# Reading a nanobody interface on gluconokinase

An isoleucine on a helix of gluconokinase lies at the center of the site considered here, with aliphatic, aromatic and polar nanobody side chains gathered around it. Nearby, the target offers small alanines, acidic side chains and accessible backbone.

The target sequence is: MTRPVEHLVLMGVAGCGKTTAADNLHRALGWPIAEADDFHPAANIAKMSRGVPLTDEDRWPWLTSLRDWMSARAADGIRTIVTCSALKRSYRDLLSEAEGRVFFIHLLADPDELRERMAHREGHFMPPALLPSQFAALEPLDDDEDGVTVVSRPTPEETLDAILAALERA

The starting nanobody (VHH) is: EVQLVESGGRLVRTGGSLRLSCAASGSVSRIVHMGWFRQAPGKEREVVALIQRIVDTTWHADFVKGRFTISRDNAKNTVYLQMNSLKPEDTAVYYCAARLRGGDFNYWGQGTQVTVSS

Modelled complex:
């Protein structure tokens, strides 16, 4: 019997639907949401407002704050929904240090829907120009990670159903 | 909608002190960062100090470090900029700004003039 998921982390590139899915999951499950962007220290926001990219060193205090928030919820017996791009394995490893079982859902946009959302007719299936540079940085979930990839569906409700089914099998 | 109202700008002498205030109203629960920007005549607007709503982390630009301190009063949805050891180079219009989740700083006050005389 596997331990119940305490932290459901929605990951993926910008535009993949994390915020919508988190809102729908909150309505269905009643679990509180943490939006990772809310946890950036002021120094990171200052850097981004000046157009300067963040380094991994900038990201560690940010991700540590999010992990600690998750642990505090687990200590109170509260299960959570977390949105975070979490594109690198090392970022996911840090979040997995939280108290409680952390389960990742990698939301992947349907290739046809992603093409239409971008409003770019540069190509079909897998051209680099259709996706943000974040897709180039993405390290997909490894087989030994506690998580699964879910292709987003044509409607938010279908995507919610796919995530809930994945959560039940976790 | 968020509205921001600054106050406290005035003329001060070099070496003097001044405290700016920025009161936020409207959809204040959506604010994730607030802070101060300034614009001197003929220069681009630049970030002076920022504060994060949730964990109270702060940041100050190097050109004001040790002299200016940003703080906030959560009950009043107000941020402050304590400005000490003022220099003529600090002369500018100071703007309060707020950043909502997932965006840039899209909400701005009207600005308050700070003038530092020799």
């Amino acid at each position: 019997m596997t331990r119940p998921v305490e932290h459901l982390v929605l990951m993926g590139v910008a535009g993949c639907g994390k915020t919508t899915a988190a809102d729908n999951l909150h309505r269905a499950l009643g679990w509180p949401i943490a939006e990772a962007d809310d946890f950036h220290p002021a120094a990171n926001i200052a850097k981004m407002s000046r157009g300067v990219p963040l380094t991994d060193e900038d990201r560690w205090p940010w991700l540590t704050s999010l992990r600690d928030w998750m642990s505090a919820r687990a200590a109170d017996g509260i299960r959570t929904i977390v949105t975070c791009s979490a594109l690198k394995r090392s970022y996911r490893d840090l979040l997995s240090e939280a108290e409680g079982r952390v389960f990742f859902i990698h939301l992947l946009a349907d290739p046809d829907e992603l093409r239409e959302r971008m409003a770019h007719r540069e190509g079909h299936f897998m051209p680099p120009a259709l996706l943000p540079s974040q897709f180039a940085a993405l390290e997909p979930l490894d087989d030994d990670e506690d998580g699964v990839t879910v292709v987003s569906r044509p409607t938010p409700e279908e995507t919610l159903d796919a995530i809930l089914a994945a959560l039940e099998r976790a | 909608e968020v509205q921001l109202v600054e106050s406290g700008g005035r003329l001060v002498r070099t070496g003097g002190s001044l405290r700016l205030s920025c009161a936020a109203s409207g959809s204040v629960s959506r604010i994730v960062h607030m802070g101060w920007f300034r614009q001197a005549p003929g220069k681009e607007r630049e970030v002076v100090a920022l504060i994060q709503r949730i964990v109270d982390t702060t940041w100050h630009a190097d050109f004001v470090k040790g002299r200016f301190t940003i703080s906030r009063d959560n009950a009043k949805n107000t941020v402050y900029l304590q400005m000490n050891s003022l220099k003529p180079e600090d002369t500018a219009v100071y703007y309060c700004a707020a950043r909502l989740r997932g965006g840039d700083f899209n909400y701005w006050g009207q600005g308050t003039q700070v003038t530092v005389s020799s």

Residues are numbered sequentially along each chain, without an antibody numbering scheme. All structures and changes in binding described here are computed, and none has been checked by measurement.

The central isoleucine is target I45. In the starting design it meets binder H33 from CDR1, L50 from CDR2, and R99 and F105 from CDR3. Binder V32, Q52 and I54 surround target D38, while binder R101 forms a salt bridge with target E35. Each variant is made from the current lead and compared with it, beginning with the starting design.

## CDR1 and CDR2 along the target helices

The mutation W59->Y changes a CDR2 tryptophan that rests on target A42, A43 and A46. Predicted binding is about the same, and the starting design remains the current lead. Tyrosine covers the same alanines, which suggests that their small methyl groups do not need a whole indole ring as a partner.

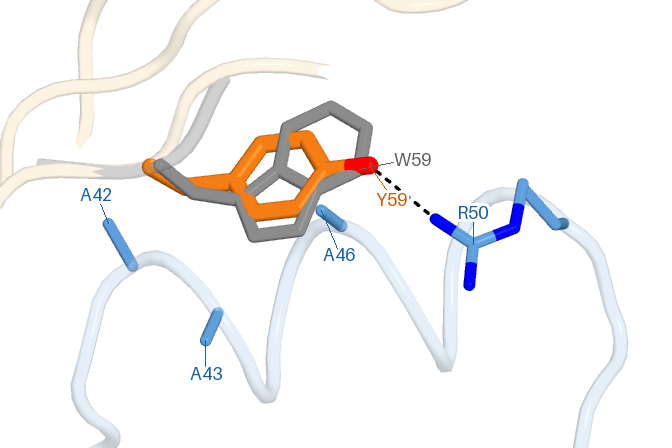
W59->Y is shown with the old side chain in gray, the new one in orange, and target A42, A43, A46 and R50 in blue. In every panel, a dashed line is a polar contact in that particular model; a bond that most other predictions lack is treated as absent in the text.

In CDR1, H33->D replaces a histidine that touches target I45 and hydrogen bonds to the backbone of target H40. This variant is predicted to bind far better and becomes the current lead. Aspartate keeps the I45 contact but lacks the hydrogen bond, so its own contacts do not explain the gain. A shorter side chain may allow neighboring residues to settle more closely against the target.

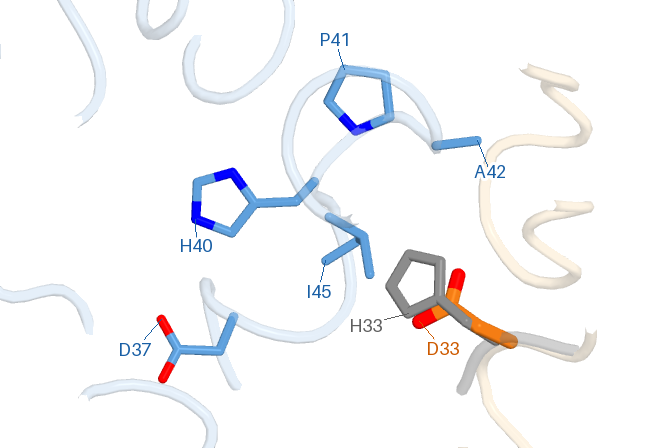
H33->D is shown with target D37, H40, P41, A42 and I45.

Next door, V32->A trims a valine that lies against target D38. The change is computed to be strongly unfavorable, and valine stays. Alanine hardly reaches D38, so the valine's branches probably fill a useful space. Even a charged residue such as aspartate has a surface against which a nonpolar group can fit.

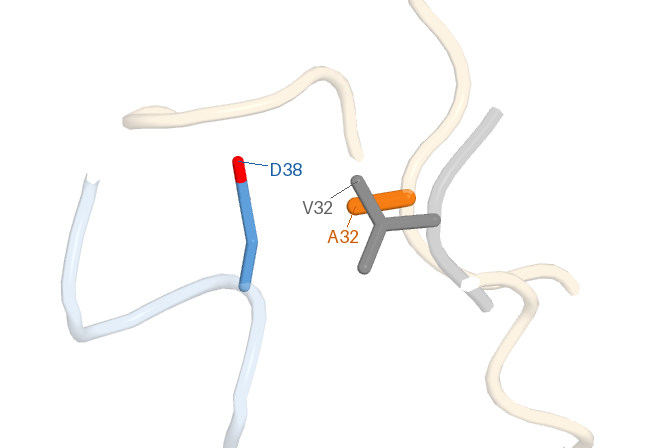
V32->A is shown beside target D38.

Q52->N shortens a CDR2 glutamine that, in the current lead, contacts target A42 and hydrogen bonds to the backbone of D38 and H40. Predicted binding hardly moves, and glutamine is retained. Asparagine keeps the H40 and A42 contacts but loses the bond to D38, while binder R99 gains one to the backbone of target D37. The loss and gain may offset each other.

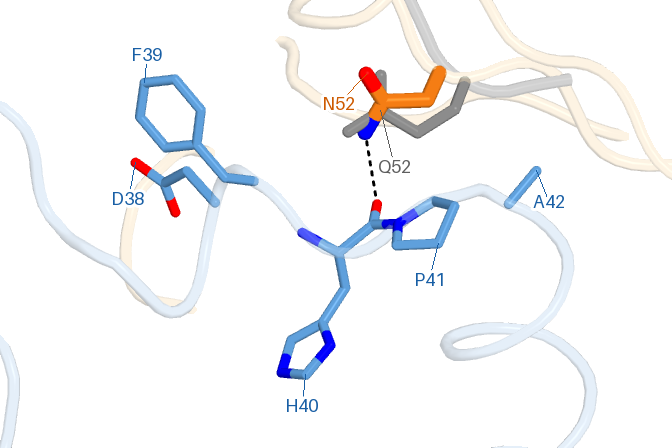
Q52->N appears with target D38, F39, H40, P41 and A42.

## CDR3 between helix and loop

D104->W puts a tryptophan in place of a CDR3 aspartate that only grazes target G123 and F125. The variant is predicted to bind better, and W104 joins D33 in the current lead. Tryptophan lies against target I45, M48, S49 and F125, and its backbone hydrogen bonds to that of G123. The likely benefit is that a broad ring covers a mostly nonpolar surface spanning helix and loop, which a small charged group suits poorly.

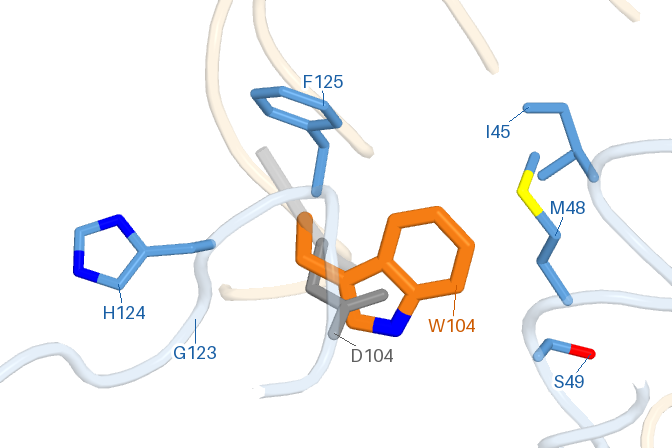
D104->W is shown among target I45, M48, S49, G123, H124 and F125.

W104->L exchanges that tryptophan, with its reach from target I45 to F125, for leucine. This variant is predicted to bind far worse and is set aside. The nanobody can no longer be placed reliably on the target, so there are no new contacts to interpret. Hydrophobic character alone seems insufficient, and the size or flatness of the ring probably matters.

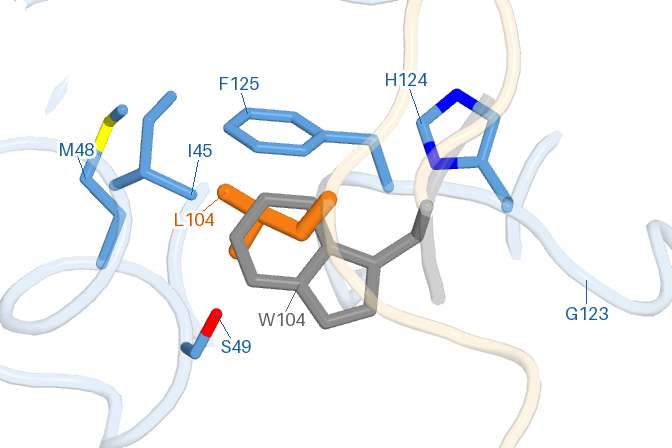
W104->L appears with target I45, M48, S49, G123, H124 and F125.

Farther along CDR3, N106->D adds a negative charge where asparagine just brushes target G123. The mutation is computed to be roughly neutral, leaving the current lead unchanged. Aspartate makes no persistent contact with the target, consistent with a peripheral position that has little to lose.

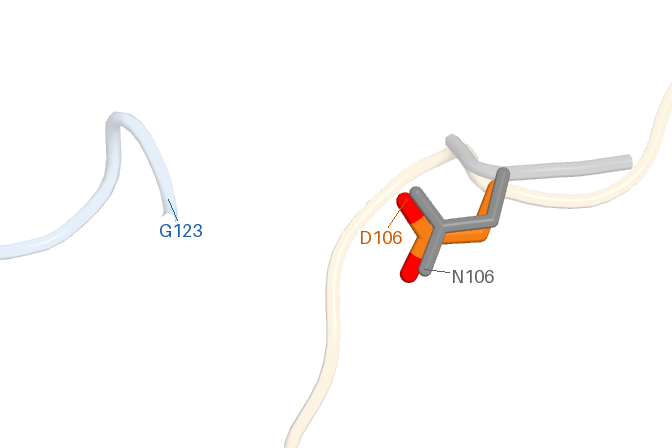
N106->D is shown near target G123.

R99->M replaces a CDR3 arginine that now hydrogen bonds to the backbone of target D37. The computed effect is strongly unfavorable, so arginine stays. No dependable bound arrangement emerges for this variant. Methionine is long and flexible but lacks both the charge and the hydrogen bond donors of arginine, either of which could matter beside this acidic stretch.

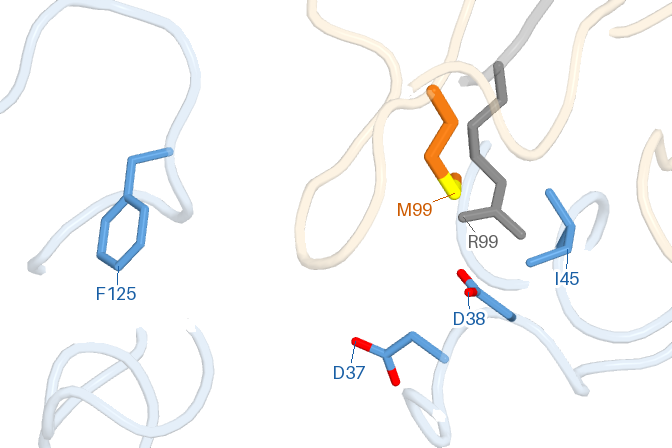
R99->M is shown with target D37, D38, I45 and F125.

## The alanine patch

Back in CDR2, W59->D places a small acidic residue where tryptophan covers target A42, A43 and A46. The variant is predicted to bind about as well as the current lead, which keeps its tryptophan. Aspartate still touches the same alanines. Taken with the tyrosine variant, this suggests that a position can sit in the interface while making few demands on side-chain chemistry.

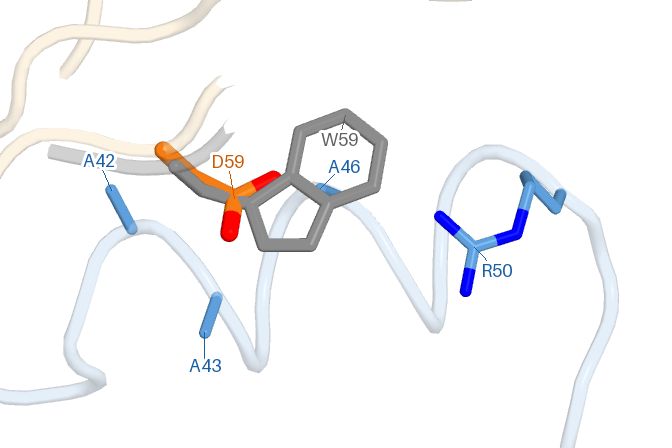
W59->D appears beside target A42, A43, A46 and R50.

## CDR3 and the acidic stretch

G103->L adds a side chain to a CDR3 glycine that makes only faint contact with target G123, H124 and F125. The variant is predicted to bind worse and is not carried forward. Leucine reaches target D37 and M48, and binder R99 gains contact with I45. However, binder D33 loses target I45, binder T57 loses target P41, and binder Q52 loses its bond to the D38 backbone. Making room for leucine appears to shift the nanobody at the expense of existing contacts.

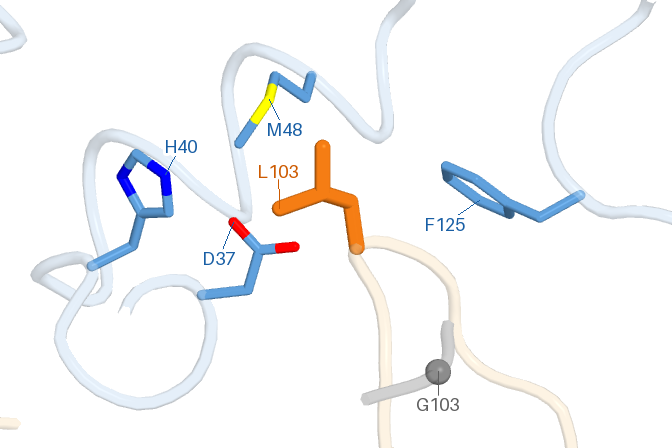
G103->L is shown with target D37, H40, M48 and F125, with the old binder superimposed on the new pose.

The neighboring mutation G102->R replaces a glycine that skims target E35, D38 and F125. It is computed to be favorable, and the current lead now carries D33, R102 and W104. Arginine rests against target T19 and E35 and forms salt bridges with D23 and E35. Its length probably delivers positive charge to carboxylates that glycine cannot engage.

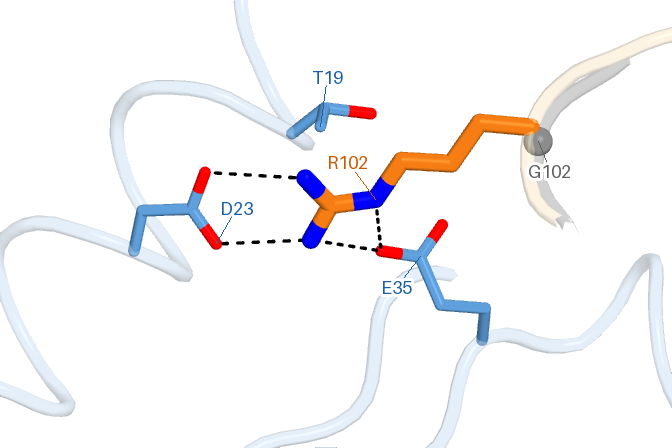
G102->R is shown with target T19, D23 and E35.

R99->V substitutes a short, branched residue for the arginine that bonds to the target D37 backbone and, in the current lead, also leans on F125. Predicted binding is far worse, and R99 is kept. As with methionine, the modelled complex is too uncertain to read. Since long and short nonpolar replacements both fare badly, the guanidinium group is the likely requirement.

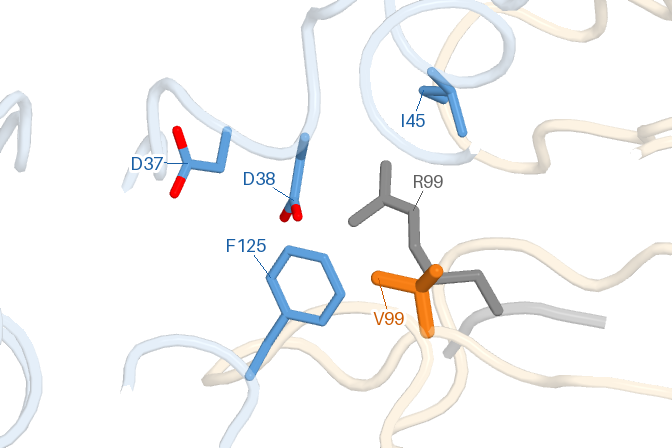
R99->V appears with target D37, D38, I45 and F125.

## Around target D38, F39 and P41

In CDR2, I54->F introduces an aromatic ring where isoleucine fits against target D38 and F39. This variant is predicted to bind far worse and is dropped. Phenylalanine finds no lasting contact, binder V32 and Q52 lose their interactions with target D38, and binder V55 parts from target F39. The ring is probably the wrong shape for this space and displaces its neighbors.

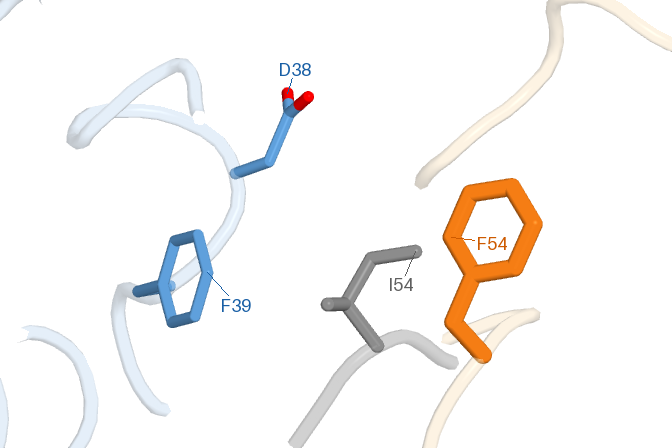
I54->F is shown beside target D38 and F39.

V32->A is now made in a lead containing R102 and W104, where the valine still contacts target D38. The mutation is computed to be unfavorable, and valine again stays. Alanine scarcely meets D38 and binder I54 loses target F39, although binder R101 gains contact with D38. The penalty is smaller than before, perhaps because the altered CDR3 offers some support.

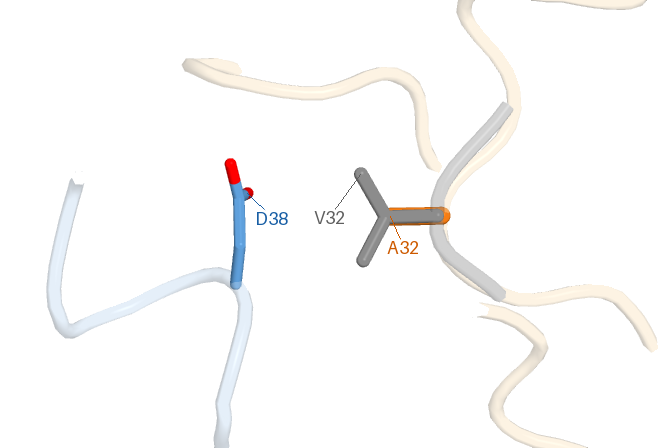
V32->A appears next to target D38.

V55->T swaps a methyl group for a hydroxyl in a CDR2 residue that touches target F39. Predicted binding is essentially unchanged, and the current lead keeps valine. Threonine maintains the F39 contact, probably because it has nearly the same branched shape and this spot can accommodate some polarity.

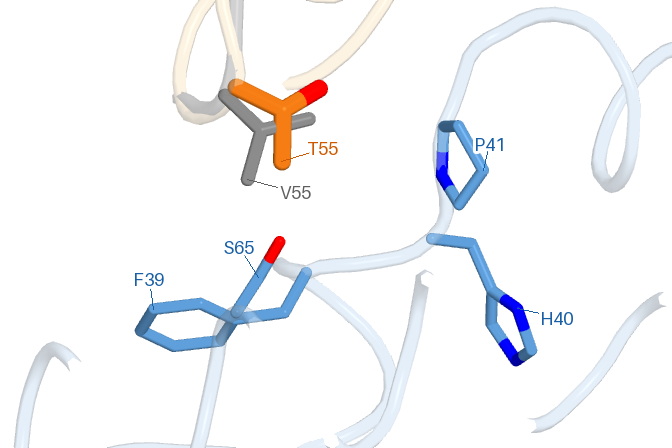
V55->T is shown with target F39, H40, P41 and S65.

T57->A cuts back a CDR2 threonine that sits against target P41 and hydrogen bonds to the A42 backbone. The change is computed to be highly unfavorable and is not adopted. Alanine has no stable contact with the target. Binder Q52 gains a bond to the A42 backbone but loses the one to D38, and binder V32 and I54 lose contact with target D38 and F39, respectively. A new contact between binder N106 and target G123 does not appear to compensate. Threonine may hold this part of the interface in register.

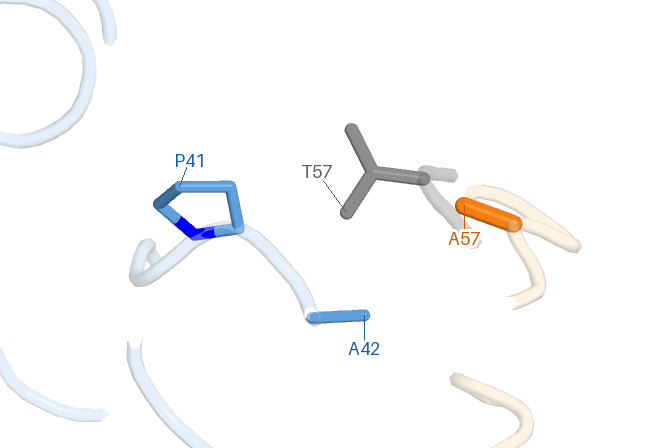
T57->A is shown with target P41 and A42.

## Backbone contacts on either side of target I45

W104->P puts proline in place of the CDR3 tryptophan that covers target I45, M48, S49 and F125 and shares a backbone hydrogen bond with G123. The variant is predicted to bind worse, so tryptophan remains. Only the F125 contact survives. Proline has a small ring and no backbone NH to donate, which plausibly accounts for the loss of both coverage and the hydrogen bond.

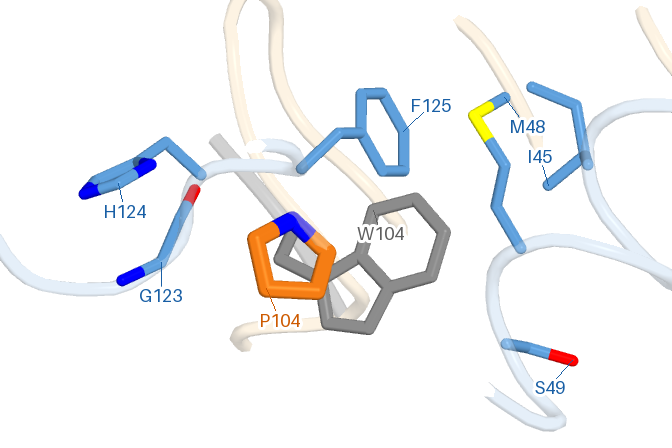
W104->P appears among target I45, M48, S49, G123, H124 and F125.

T57->V replaces the hydroxyl with a methyl group in the threonine that touches target P41 and bonds to the A42 backbone. Predicted binding is far worse, and threonine is retained. Valine makes no consistent contact, binder D33 loses target I45, and binder Q52 and I54 lose their interactions with target D38. Because valine preserves the shape, and alanine also lacks the hydroxyl, the hydrogen bond is the likely key. The same pair of residues is interchangeable at binder position 55, where the contact is simple packing.

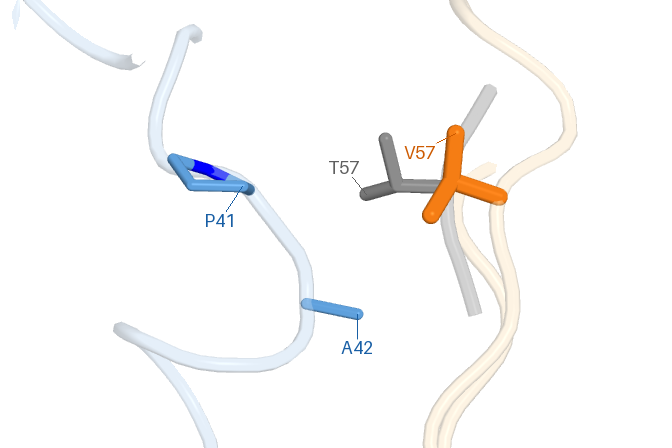
T57->V appears beside target P41 and A42.

## What this surface asks of a binder

The best design of the series combines H33->D, G102->R and D104->W. It is predicted to bind far better than the starting design, and its interface is modelled with confidence.

Its sequence is: EVQLVESGGRLVRTGGSLRLSCAASGSVSRIVDMGWFRQAPGKEREVVALIQRIVDTTWHADFVKGRFTISRDNAKNTVYLQMNSLKPEDTAVYYCAARLRRGWFNYWGQGTQVTVSS

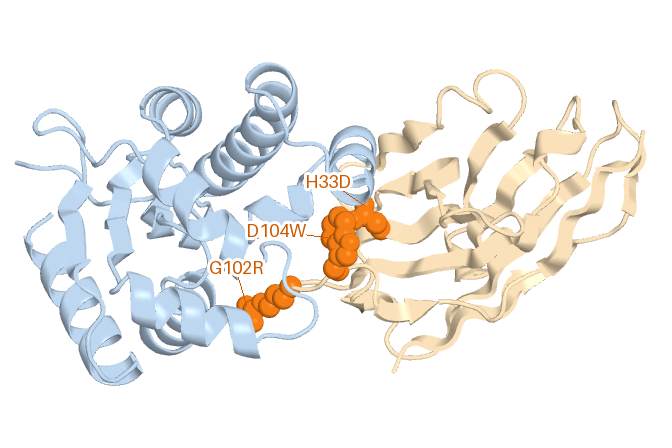
The whole final complex is shown with the target in pale blue, the binder in pale orange, and the side chains changed by H33->D, G102->R and D104->W as orange spheres.

In CDR3, the predictions favor a large aromatic residue together with well-placed arginines. Tryptophan at 104 spans target I45, M48, S49 and F125. Arginine at 102 pairs with target D23 and E35, and arginine at 99 bonds to the D37 backbone. Binder R101 forms a salt bridge with target D38 in the final model, although no variant tests it. The same caution applies to binder L50 and F105 against target I45, and to framework V47 against target R50.

In CDR1 and CDR2, the predictions favor compact side chains with a close fit: valine at 32 and isoleucine at 54 against target D38, aspartate over histidine at 33, and threonine at 57 with its hydroxyl available to the target backbone. There is more freedom elsewhere in the binder, with either amide tolerated at 52, threonine at 55, tyrosine or aspartate at 59, and aspartate at 106.

The changes to avoid, by these predictions, are nonpolar replacements for R99, loss of the T57 hydroxyl, smaller residues at 32 or 104, and added bulk at 54 or 103. A larger side chain appears to help on this target when it reaches a chemically matching surface and leaves the contacts from D38 to I45 in place.